The target was the ribonuclease VapC from Burkholderiales.

Target sequence: MKLLFDSSAIAKRYKRESGHDAVERLLMGADTVVLAAHCKVEIASCLSREVHDHSIDMDQYAYAMGEVAQDFVDFEVRPISPEIEALALAVMAQNRLRAMDALHIGTAQVARVDLFVTADRKQALAAQAAGLKTELIEA

Starting minibinder sequence: SEEIRQKKLRLIERLKNRNLHRKKEAGKAFEAAKKAGDKAGMKKQADHMKSSEQRAKEAAEIYKKVA

This is the structural model for those sequences.
């Protein structure tokens, strides 16, 4: 079973919040985990925002980013290709999404994933409209 | 395959270790709250320690099933 997690979903592995256990179960059921090229930067953006908001400190950030680095050795990170770009453009033509969100869907389409996983309802609807079997992680 | 199994084992081990680390940090925060007389903080951190320990135990059980 090949899965893609967008950043809203996979970030839950590294944070203390609802949805963590659902993400871990999906990770354990996966044979291959595919991530978009910009996913690590989006995870870092999410965690750095928590530092600026004083929800975590710099030591907690560094620890989480160390785990991200180790996990990404085992994930299949896909570069942005012309095909991914074309598919992301098509997704944005049919769904009101930010470019970075559409690139996750385009990546999942090129990789032919069995499941697209997101914690964002708008993203889930767009992925479904693009023909992807989709799991929405509820809070 | 053996490669997939090893990847899963590494992910599970990191999950276990992260929860043990969270338990240790919550313990430090609990002692700080106790010294400050912060009873609400003590309860919050005690709950964090309990949930972190439970998640570490669950990860260890999954590890055994995959190994």
């Amino acid at each position: 079973m090949k899965l893609l997690f967008d950043s809203s979903a996979i970030a839950k592995r590294y944070k203390r919040e609802s949805g963590h256990d659902a993400v871990e179960r999906l990770l354990m059921g996966a044979d291959t985990v595919v991530l978009a090229a910009h996913c690590k930067v989006e995870i870092a953006s999410c965690l750095s925002r928590e530092v600026h908001d004083h929800s975590i400190d710099m030591d907690q950030y560094a620890y989480a980013m160390g785990e991200v680095a180790q996990d990404f050795v085992d994930f299949e990170v896909r570069p942005i290709s012309p095909e991914i770009e074309a598919l992301a453009l098509a997704v944005m033509a049919q769904n009101r999404l930010r470019a970075m969100d559409a690139l996750h869907i385009g990546t999942a389409q090129v990789a032919r994933v069995d499941l697209f996983v997101t914690a964002d309802r708008k993203q889930a609807l767009a992925a479904q409209a693009a023909g992807l079997k989709t799991e929405l992680i509820e809070a | 395959s053996e490669e997939i199994r090893q990847k899963k084992l590494r992910l599970i081990e990191r999950l276990k270790n992260r929860n043990l680390h969270r338990k240790k940090e919550a313990g430090k925060a609990f002692e700080a709250a106790k010294k400050a007389g912060d009873k609400a903080g003590m309860k919050k951190q005690a709950d964090h320690m309990k949930s972190s320990e439970q998640r570490a135990k669950e990860a260890a059980e999954i590890y055994k099933k995959v190994a």

All structures and binding effects described here were predicted by computation rather than measured.

## Variant 1: R10K

Arg10, in the binder's first helix, formed a salt bridge with target Asp74. Replacing it with lysine was predicted to weaken binding. Lys10 made no steady target contact, and binder Arg18 also lost its salt bridge to target Glu67. Lysine kept the charge but probably lacked the reach of arginine. The starting design remained the current lead.

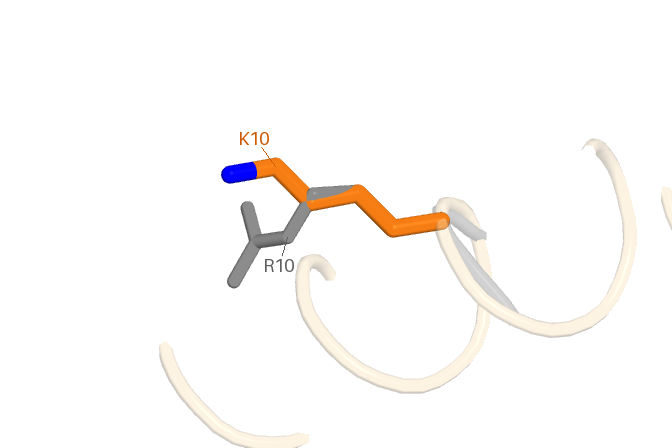
R10K with the old binder laid onto the new pose, the old side chain gray and the new one orange; target residues, blue in close-ups, are too distant to appear here. Throughout, dashed lines are the polar contacts of just the one model drawn; some don't hold up in repeat predictions, and the text doesn't count them.

## Variant 2: K8L

Binder Lys8, in helix 1, only grazed target Met28, Gly29, Ala30 and Asp31. With leucine in its place, predicted affinity fell sharply, and the mutation was dropped. The complex could not be modelled with confidence, so new contacts could not be assigned. Removing a positive charge near Asp31 may have contributed.

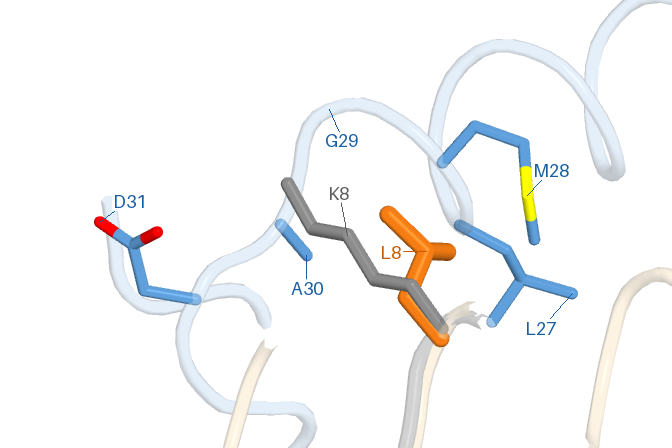
K8L laid onto the earlier design's pose, with target residues Leu27 to Asp31.

## Variant 3: I4A

Near the start of helix 1, binder Ile4 rested against target Asp31. Trimming it to alanine left predicted affinity essentially unchanged, and the current lead kept isoleucine. Ala4 scarcely reached Asp31, while binder His48 gained a hydrogen bond to target Arg16. The isoleucine contact seemed to contribute little.

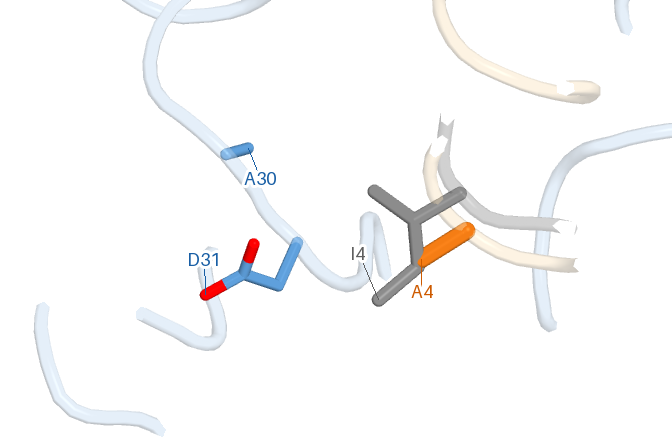
I4A beside target Ala30 and Asp31.

## Variant 4: K8H

Histidine replaced binder Lys8, which lay lightly against the target from Met28 to Asp31. The mutation was expected to hurt and was not kept. His8 packed against target Ala30 and hydrogen-bonded to the backbone of Met28 and Ala30, and binder Arg18 gained a hydrogen bond to the backbone of target Arg13. These gains did not explain the result, but histidine, being mostly neutral, would give up the attraction to Asp31 as leucine did.

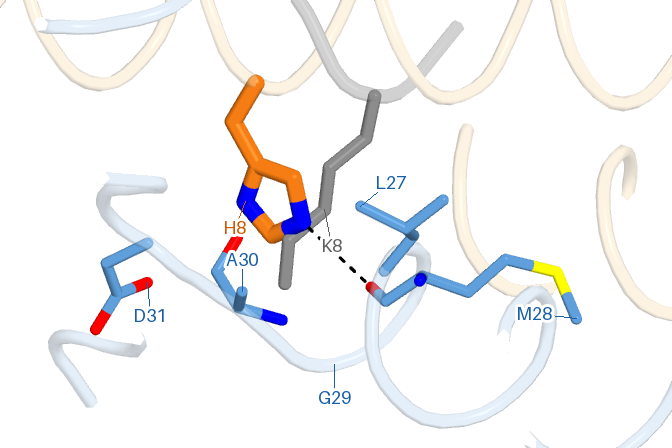
K8H alongside target residues Leu27 to Asp31.

## Variant 5: I4L

Binder Ile4, in contact with target Asp31, was exchanged for its isomer leucine. The modelled interaction was about as strong as before, so the current lead stood. Leu4 preserved the contact, and binder Lys8 gained a hydrogen bond to the backbone of target Ala30. Position 4 appeared tolerant of changes in both size and branching.

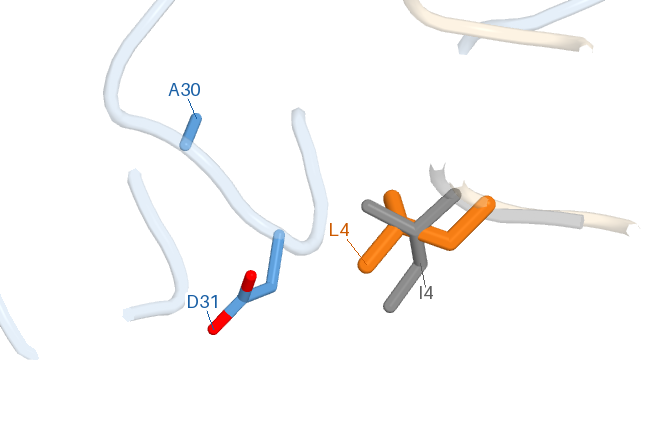
I4L next to target Ala30 and Asp31.

## Variant 6: R10Y

Tyrosine took the place of binder Arg10, a salt-bridge partner of target Asp74. This was expected to reduce affinity greatly, and arginine was retained. No reliable binding arrangement emerged. An uncharged ring cannot reproduce an ion pair, which plausibly accounted for part of the loss.

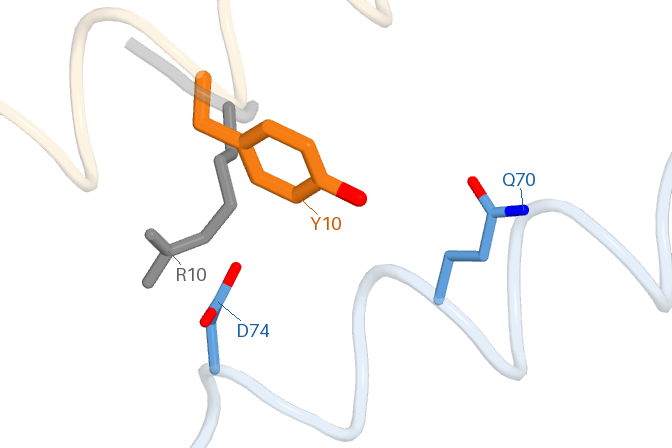
R10Y with target Gln70 and Asp74.

## Variant 7: R22F

Binder Arg22, further along helix 1, placed its positive charge close to that of target Arg16. Phenylalanine here was predicted to strengthen binding, and the variant became the current lead. Phe22 packed against Arg16. The mutation probably relieved repulsion while supplying an aromatic face, a favorable partner for an arginine side chain.

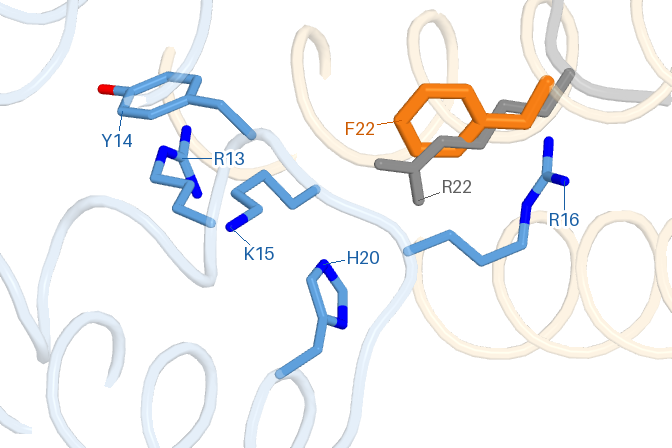
R22F among target Arg13, Tyr14, Lys15, Arg16 and His20.

## Variant 8: R10K

With Phe22 in place, binder Arg10, still paired with target Asp74, was again changed to lysine. The modelled interaction got weaker, and the mutation was set aside. Lys10 made only glancing contact with Asp74. The salt bridge therefore seemed to depend on arginine's length and broad guanidinium group as well as its charge.

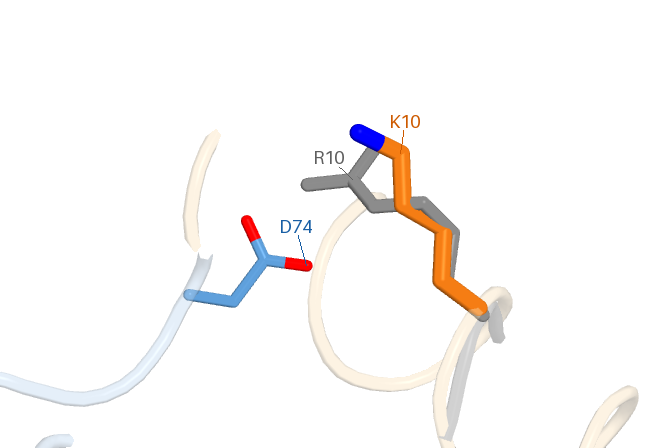
R10K near target Asp74.

## Variant 9: R18K

Binder Arg18, in helix 1, formed salt bridges with target Glu67 and Asp71 and lay against Tyr14 and the like-charged Arg13. Predicted affinity fell on changing it to lysine, leaving the current lead in place. Lys18 paired with target Glu24 instead and hydrogen-bonded to His20 and the Arg13 backbone. Its charge stayed close to Arg13, so the repulsion may have persisted with less effective compensation from acidic neighbors.

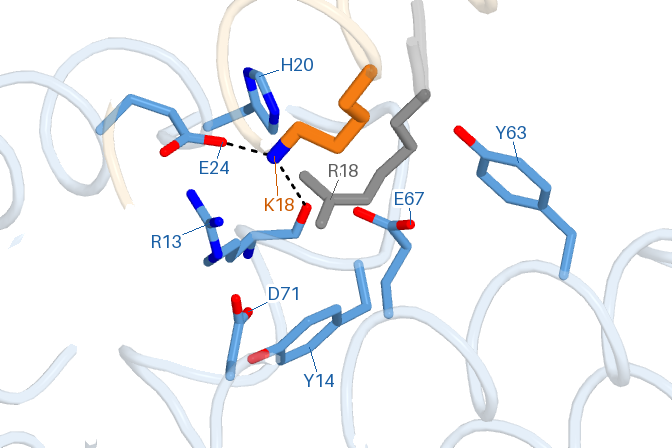
R18K with target Arg13, Tyr14, His20, Glu24, Glu67 and Asp71.

## Variant 10: L15I

Binder Leu15, in helix 1, leaned on target Glu24. Isoleucine at this position was expected to reduce affinity and was not carried forward. Ile15 touched target Met28 as well as Glu24, but binder Leu11 shifted toward target Leu27, losing its contact with Asp71 and a backbone hydrogen bond to Arg13. Branching nearer the backbone may have altered how this particular design sat, although the contacts gave no clear explanation.

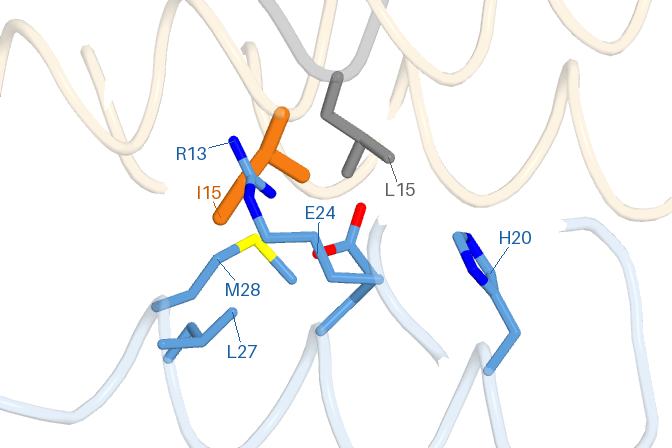
L15I amid target Arg13, His20, Glu24, Leu27 and Met28.

## Variant 11: R18S

Serine replaced binder Arg18, which bridged to target Glu67 and Asp71 while pressing against Arg13 and Tyr14. Predicted affinity rose markedly, and this variant, carrying R22F and R18S, became the current lead.

Ser18 hydrogen-bonded to target Arg13 and Glu67. Binder Leu15 now also packed against Arg13, and binder Asn19 gained a hydrogen bond to target Glu24. Binder Leu11 traded its contacts with target Arg13, Asp71 and Phe75 for Leu27. A small, neutral hydroxyl side chain probably removed crowding and repulsion around Arg13, outweighing the lost salt bridges. Lysine, still long and charged, would have offered little such relief.

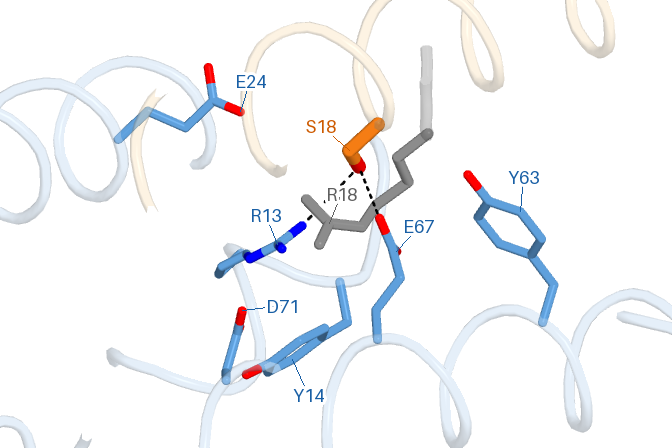
R18S with target Arg13, Tyr14, Glu24, Tyr63, Glu67 and Asp71.

## Variant 12: L15I

Binder Leu15, now touching target Arg13, Glu24, Leu27 and Met28, was again replaced by isoleucine. The mutation was expected neither to help nor to hurt, and leucine stayed. Ile15 retained only Glu24 and Met28. Binder Lys8 gained contact with target Asp31, while binder Phe22 and Glu25 lost contacts with target Lys15 and Gln60, respectively. The cost of isoleucine apparently depended on its surroundings, including position 18.

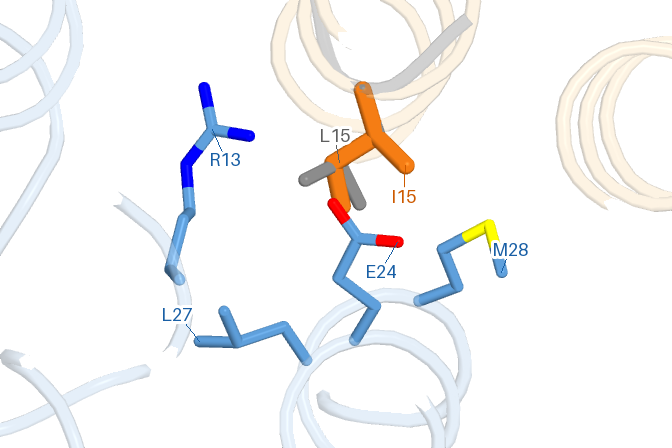
L15I facing target Arg13, Glu24, Leu27 and Met28.

## Variant 13: L11Y

In helix 1, binder Leu11 made a hydrophobic contact with target Leu27. Tyrosine was predicted to weaken binding, so the current lead was unchanged. Tyr11 met target Phe75 and hydrogen-bonded to the backbone of Leu27 and Ala30. However, binder Leu15 came away from target Glu24 and Met28, and binder Ile4 from target Asp31. Accommodating the rigid, bulky ring probably loosened the neighboring packing.

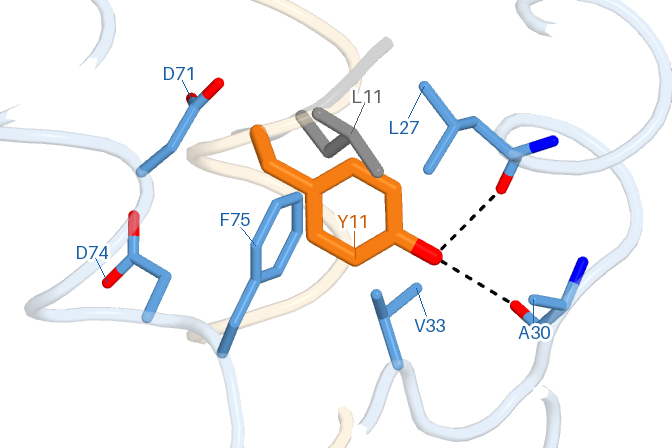
L11Y among target Leu27, Ala30, Val33, Asp71, Asp74 and Phe75.

## Variant 14: R55L

In helix 2, binder Arg55 lay against target Asp21 and formed a salt bridge with it. The modelled interaction got stronger with leucine, and R55L joined R22F and R18S in the current lead.

Leu55 nestled against Asp21, Glu24, Arg25 and Met28 on a target helix, and binder Glu58 gained a salt bridge to Arg25. Some helix 1 contacts also shifted, with binder Leu11 regaining target Phe75 and binder Ser18 losing its hydrogen bond to target Glu67. Leucine likely suited this charged surface because the carbon stems of its side chains, together with Met28, offered a nonpolar patch.

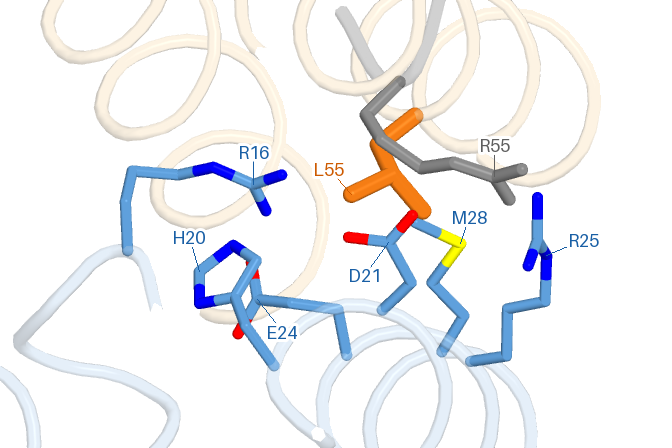
R55L with target Arg16, His20, Asp21, Glu24, Arg25 and Met28.

## Variant 15: E58F

Phenylalanine was substituted for binder Glu58, which paired with target Arg25 and touched Met28 from helix 2. This mutation was expected to hurt and was not retained. Phe58 kept the Met28 contact but lost the salt bridge, and binder Leu55 and Ile62 both separated from Met28. The ring may have displaced side chains that already covered the methionine well.

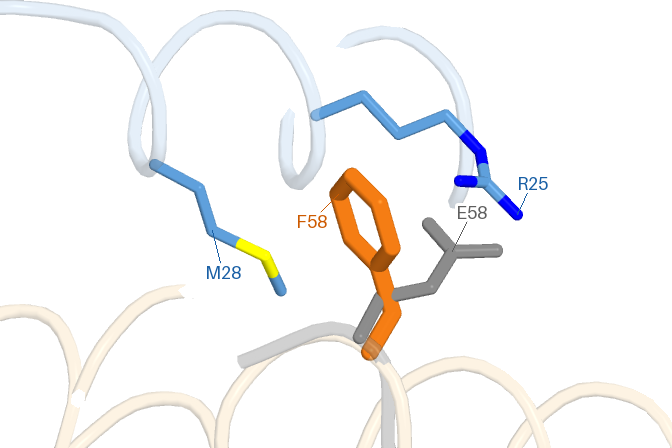
E58F beside target Arg25 and Met28.

## Variant 16: L11M

Binder Leu11, packed against target Leu27 and Phe75, was changed to methionine. Predicted affinity held roughly steady, and the current lead kept leucine. Met11 stayed on Phe75 and exchanged Leu27 for target Arg13. A flexible nonpolar chain could apparently adapt to this space more easily than tyrosine.

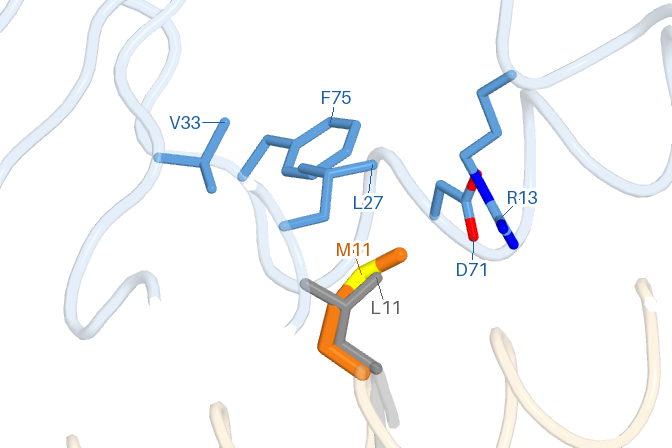
L11M among target Arg13, Leu27, Val33, Asp71 and Phe75.

## Final design and target preferences

The best design overall was variant 14, combining R18S, R22F and R55L. It was predicted to bind far more strongly than the starting design, and its interface was modelled with confidence.

Final sequence: SEEIRQKKLRLIERLKNSNLHFKKEAGKAFEAAKKAGDKAGMKKQADHMKSSEQLAKEAAEIYKKVA

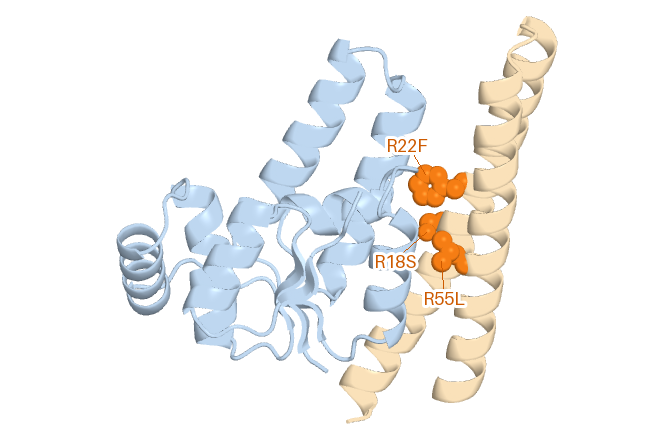
The whole final complex, with the target pale blue, the binder pale orange and the side chains that differ from the start as orange spheres.

The predictions favored positive charge where the binder faced the target's Asp31, Asp71 and Asp74, which paired with binder Lys8, Arg14 and Arg10, respectively. Arg14 was never varied, but every replacement tried at positions 8 and 10 lowered predicted affinity. Beside the target's Arg13 and Arg16, neutral side chains were preferred at two binder positions: a small hydrogen-bonding serine at 18 and an aromatic phenylalanine at 22.

Around target Leu27, Met28 and Phe75, the predictions favored medium-sized nonpolar side chains, with leucines at binder positions 11, 15 and 55, flanked by binder Glu58 pairing with target Arg25. Methionine was tolerated at position 11, as were alanine and leucine at position 4. The predictions disfavored aromatic rings at positions 11 and 58, and long positive side chains at 18, 22 and 55, even where these formed salt bridges.